Substitutions in a nanobody directed at a KaiB domain-containing protein

The nanobody covered a surface formed by one helix, neighbouring strands and their connecting loops on a KaiB domain-containing protein from Hymenobacteraceae. All structures and binding effects described here were computed, and none was measured.

Target sequence: MHVFQLYINGHSPNSIEAVDTLLKICRENLNGNYQLDIIDIQKEPDKAEEAGIIAIPTLIRIAPTPVNRIIGALNVRSRVLAGLGIPSMHK

Starting nanobody: QVQLVESGGGLVQAGGSLRLSCGASGTISIGYEMGWYRQASGKQRELVASILFDGSTDYADSVKGRFTISRDNAKNTVYLQMNSLKPEDTAVYYCKARNAARPGSPAYWGQGTQVTVSS

Residues were numbered sequentially along each chain, without an antibody numbering scheme. All substitutions were in the binder, and each variant was built on and compared with the template, the best design up to that point.

Variant 1. With S to D at position 29 (CDR1) and G to R at position 104 (CDR3), predicted binding was tighter than the template's. Neither original residue had a steady target contact. D29 formed a hydrogen bond with target H11 and a salt bridge with K43, while R104 hydrogen-bonded to target N33. Binder L52 and D54 also gained contacts with target D20. The two contributions could not be separated, and both substitutions were carried forward.

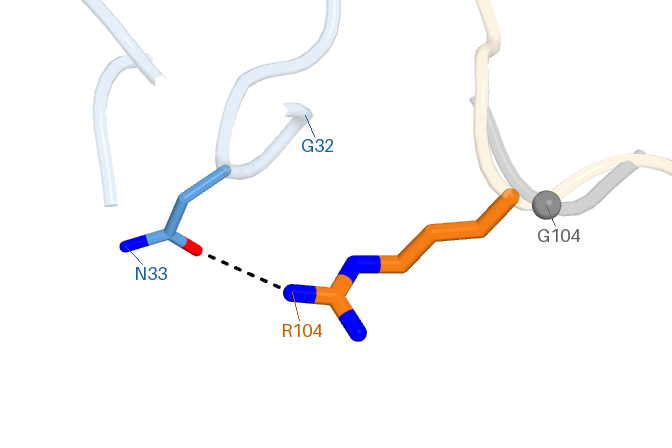
G to R at position 104, with the old side chain in gray, the new one in orange and target G32 and N33 in blue. In every panel, a dashed line is a polar contact in that particular model; a bond that most other predictions lack is treated as absent in the text.

Variant 2. With P to L at position 103 (CDR3) in place, the target was predicted to be engaged far more poorly. The proline had rested against target G32 and Y34. No reliable pose emerged for the leucine variant, so its contacts could not explain the loss.

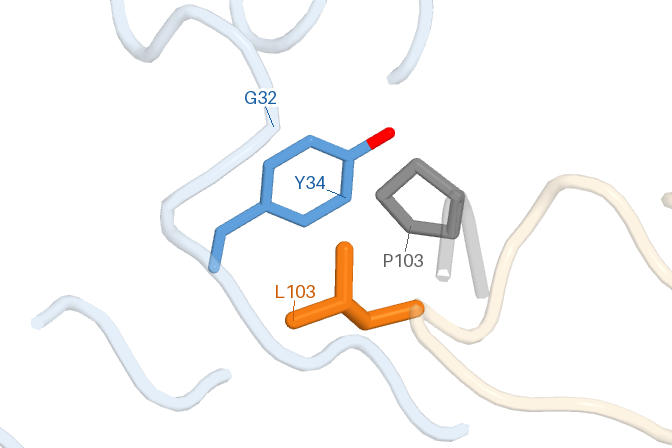
P to L at position 103, with target G32 and Y34.

Variant 3. For A to T at position 100 (CDR3) with R to K at position 104, the prediction was weakened binding. T100 kept the backbone hydrogen bond to target Y34 but lost alanine's packing against L23, perhaps because a branched, polar side chain fitted poorly there. K104 only grazed target G32 and N33, and the salt bridge from binder E33 to target R27 disappeared.

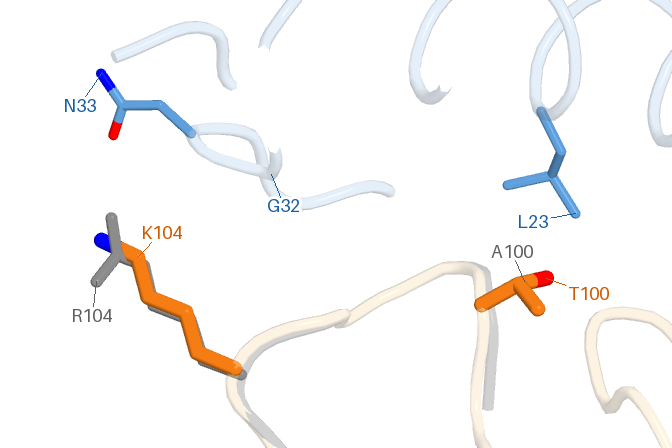
A to T at position 100 and R to K at position 104, with target L23, G32 and N33.

Variant 4. The binder with A to G at position 101 (CDR3) and R to Q at position 104 roughly matched the template in predicted binding. G101 gave up packing against target L36 but preserved the main-chain hydrogen bond to it, which needs no side chain. Q104 lost the bond to target N33 and only brushed G32. The template was retained.

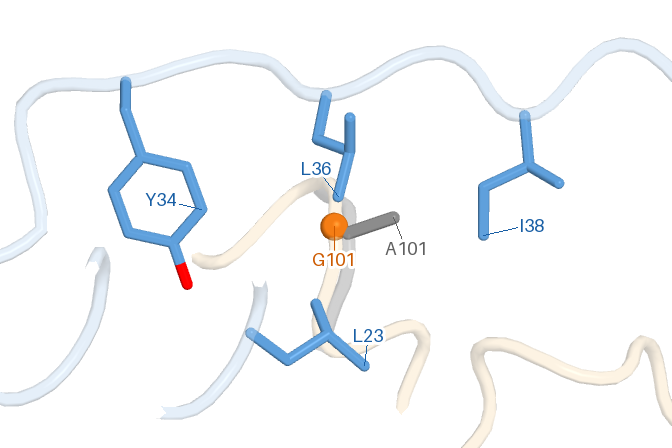
A to G at position 101, with target L23, Y34, L36 and I38.

Variant 5. Introduced together, I to F at position 30 (CDR1) and F to Y at position 53 (CDR2) produced a predicted loss in binding. I30 had lain against the hydrophobic target residues I8, I16 and V19. The bulkier F30 left I16 and reached G10, H11 and I38. Y53 added a hydrogen bond to target H11 but also left I16, and binder D29 lost its bond to H11.

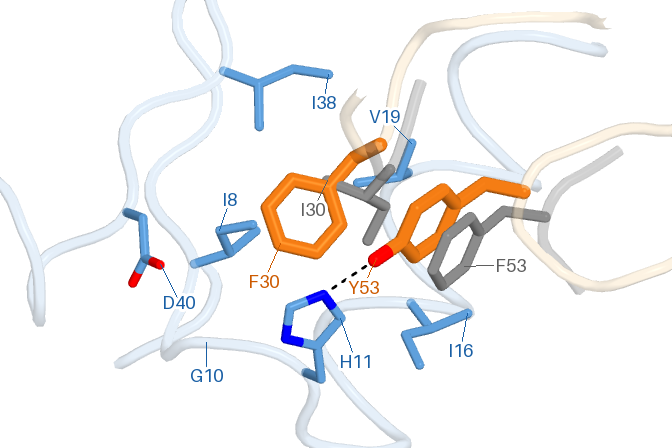
I to F at position 30 and F to Y at position 53, with target I8, G10, H11, I16, V19 and I38.

Variant 6. The variant with R to Q at position 102 (CDR3) was predicted to bind more tightly than the template. Arginine had packed against target Q35 and formed a salt bridge with D37. Glutamine hydrogen-bonded to D37 and the L36 backbone, and binder A101 gained packing against target I38. The shorter amide may have let the loop sit closer to the strand. This became the template.

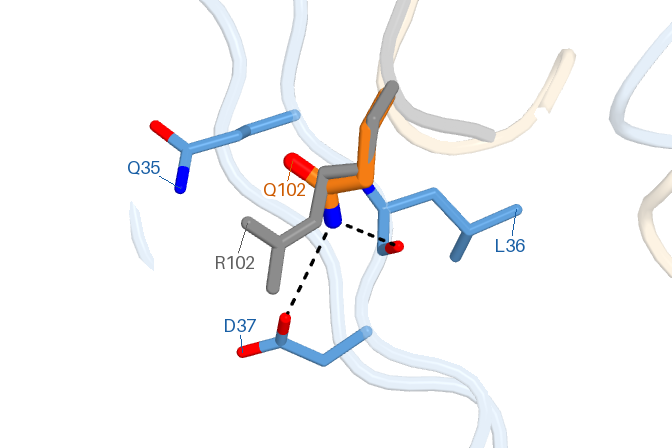
R to Q at position 102, with target Q35, L36 and D37.

Variant 7. With F to V at position 53 and R to V at position 104, modelled engagement was far worse. V53 touched target V19 in place of H11 and I16, and V104 lost arginine's contact with target M1 without finding another. Binder L52 and D54 also lost contacts with the helix. Neither valine could be blamed alone.

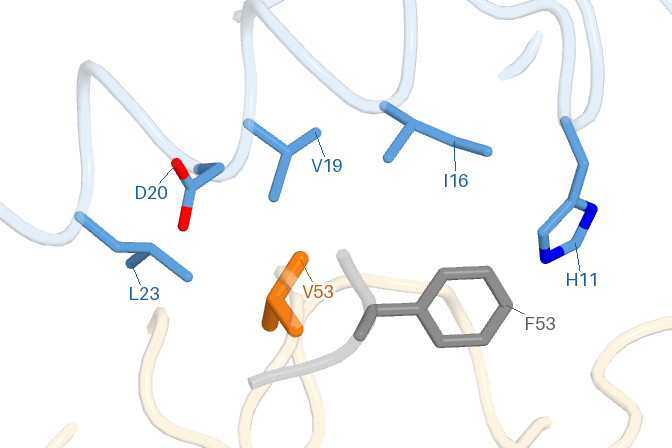
F to V at position 53, with target H11, I16, V19, D20 and L23.

Variant 8. For D to S at position 54 (CDR2), the prediction was improved binding. Aspartate had formed a salt bridge with target K24 but also sat close to the like-charged D20. Serine gave up the bridge and hydrogen-bonded to D20, as did binder S56. Relief of charge repulsion probably outweighed the lost ion pair, and this became the template.

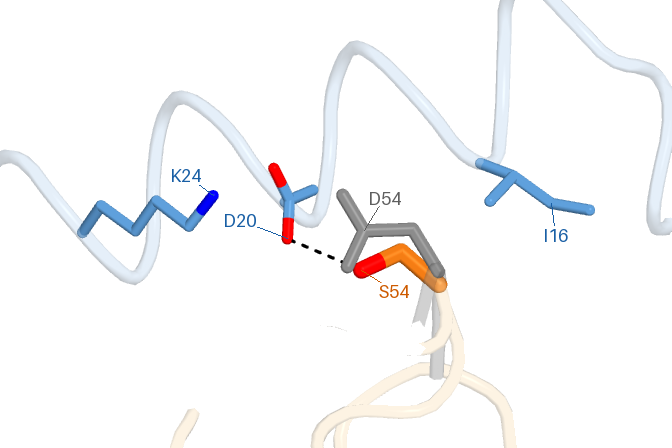
D to S at position 54, with target I16, D20 and K24.

Variant 9. The binder with R to Q at position 104 performed about as well as the template in prediction. Arginine's packing against target M1 and hydrogen bond to N33 gave way to glancing contacts with M1 and G32, suggesting that those interactions contributed little. R104 was retained.

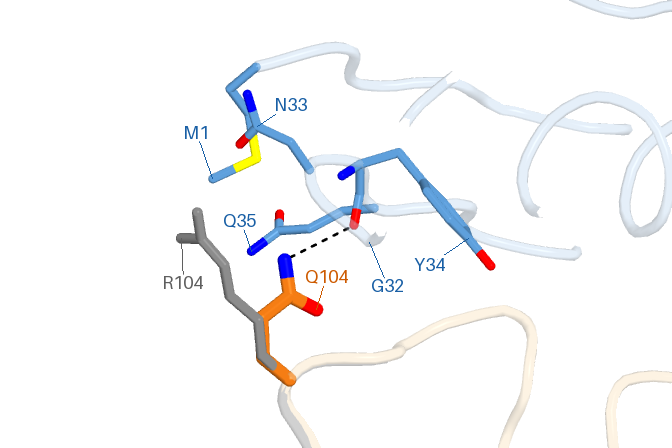
R to Q at position 104, with target M1, G32 and N33.

Variant 10. Introduced into the template, G to E at position 31 (CDR1) produced essentially no change in predicted binding. Glycine had only skimmed target V19, L23 and I38, and glutamate likewise skimmed L23 and I38, finding no charged partner. Binder D29 regained its bonds to target H11 and K43, while A101 and Q102 lost some packing. G31 was retained.

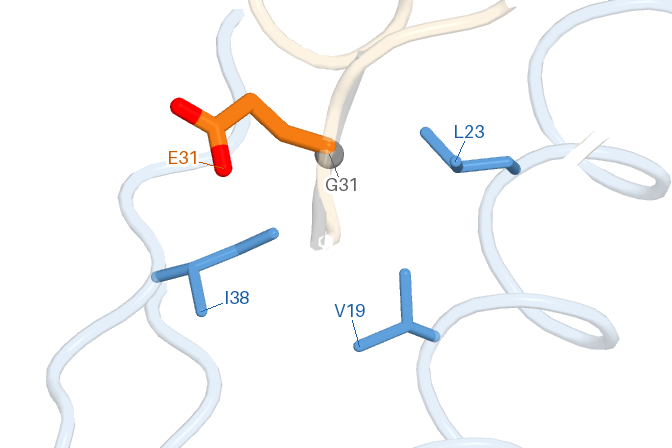
G to E at position 31, with target V19, L23 and I38.

Variant 11. The variant with L to E at position 52 (CDR2) was predicted to bind more weakly. Leucine's packing against target K24 was exchanged for a salt bridge with R27. An exposed ion pair may have been worth less than the packing, particularly with the acidic target D20 nearby.

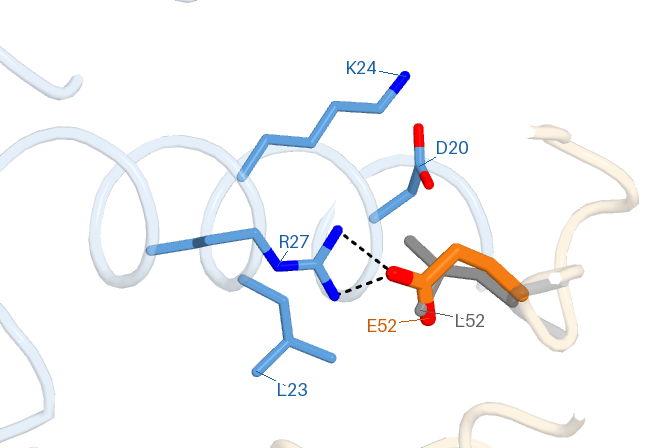
L to E at position 52, with target D20, L23, K24 and R27.

Variant 12. With F to Y at position 53 alone, the target was predicted to be engaged about as well as by the template. The ring stayed against target H11 and I16, and a hydrogen bond to H11 brought no evident benefit, so F53 was retained. This pointed to F30 as the likelier liability in variant 5, although the templates differed.

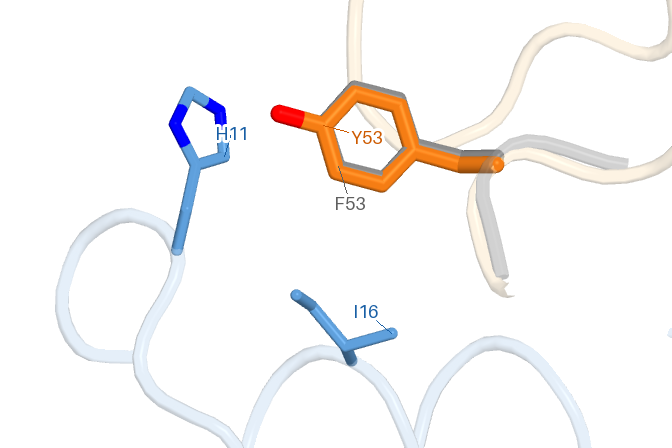
F to Y at position 53, with target H11 and I16.

Variant 13. For F to A at position 53, the prediction was weakened binding. Alanine lost target H11 and scarcely reached I16, while binder I30 and L52 lost packing against target I38 and K24, respectively. The ring appeared both to cover this patch and to steady its neighbours.

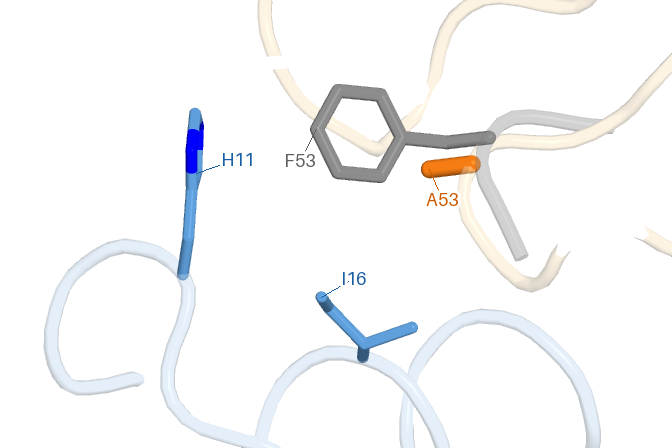
F to A at position 53, with target H11 and I16.

Variant 14. The binder with G to S at position 31 and P to R at position 103 fell far below the template in predicted binding. S31 remained marginal at the interface, whereas R103 lost proline's packing against target G32 and Y34 and made no stable contact. Binder I30 and A101 both left target I38. Since position 31 had tolerated glutamate, removing the proline was the likelier cause.

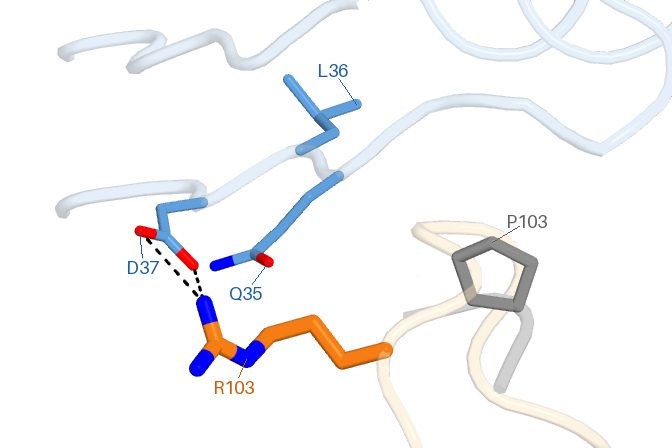
P to R at position 103, with the old binder overlaid on the new pose beside target Q35, L36 and D37.

Variant 15. Introduced into the template, A to I at position 101 produced a large predicted loss in binding. Isoleucine still packed against target L36 and I38, but the main-chain hydrogen bond to L36, which alanine and glycine had both made, was gone. Binder I30, Q102 and R104 also lost packing. The added bulk probably pushed the loop away from the strand.

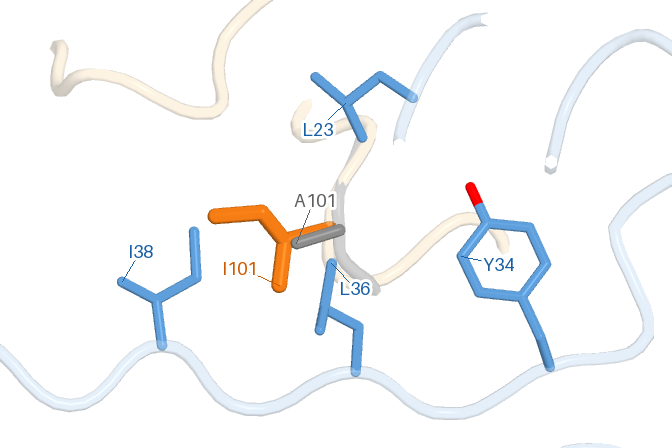
A to I at position 101, with target L23, Y34, L36 and I38.

Variant 16. The variant with P to E at position 103 was predicted to bind far more weakly. Glutamate touched target G32 but not Y34, and binder Q102 lost its bond to the target L36 backbone. Hydrophobic, basic and acidic replacements had all fared poorly, suggesting that proline's rigid ring held CDR3 in shape.

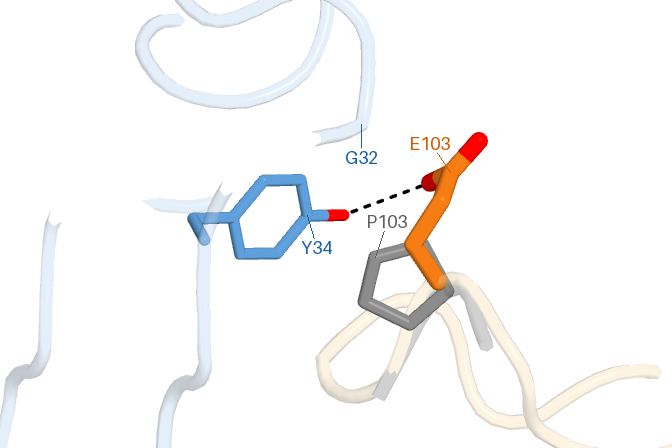
P to E at position 103, with target G32 and Y34.

Variant 17. With R to K at position 104 alone, modelled engagement was about equal to the template's. Lysine kept the packing against target M1 and lost the apparently dispensable bond to N33. R104 was retained. The result implicated T100 in variant 3, though on an earlier template.

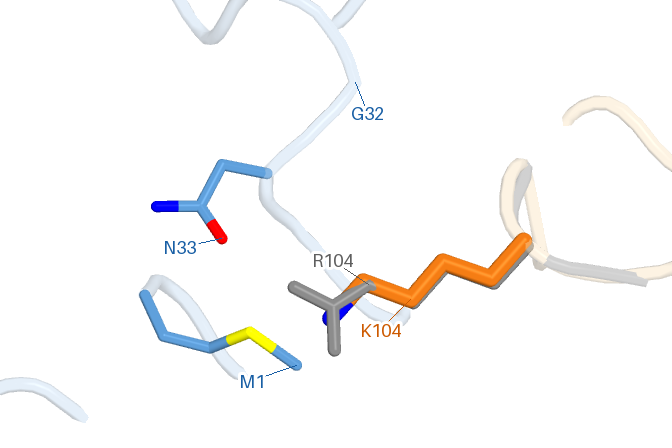
R to K at position 104, with target M1, G32 and N33.

The best design overall was variant 8, carrying S to D at position 29, D to S at position 54, R to Q at position 102 and G to R at position 104. It was predicted to bind far better than the starting nanobody, with moderate confidence in the modelled interface.

Final sequence: QVQLVESGGGLVQAGGSLRLSCGASGTIDIGYEMGWYRQASGKQRELVASILFSGSTDYADSVKGRFTISRDNAKNTVYLQMNSLKPEDTAVYYCKARNAAQPRSPAYWGQGTQVTVSS

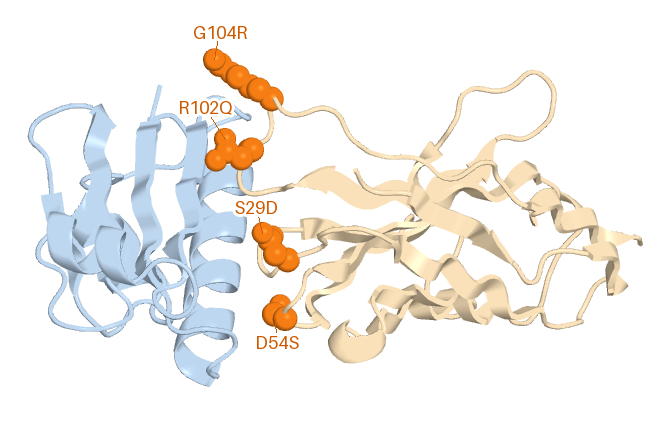
The final complex, with the target in pale blue, the binder in pale orange and side chains differing from the start as orange spheres.

Overall, the predictions favored a CDR3 lying close along target Y34 to L36, with backbone hydrogen bonds from small residues at binder positions 100 and 101, glutamine at 102 and proline at 103. They also favored an aliphatic residue at binder position 30 against target I8, I16, V19 and I38, and an aromatic ring at 53 against target H11 and I16. On the helix, the preference was for leucine at binder position 52 against target K24 and a neutral hydrogen-bond donor at 54 facing target D20. Binder position 104 accepted arginine, lysine or glutamine, and 31 accepted glycine or glutamate. The contacts of binder D29 came and went, leaving its contribution uncertain. The predictions argued against replacing P103, adding bulk at 101 (and probably at 30 and 100), removing the ring at 53, and placing acidic side chains near target D20, even when they formed a salt bridge.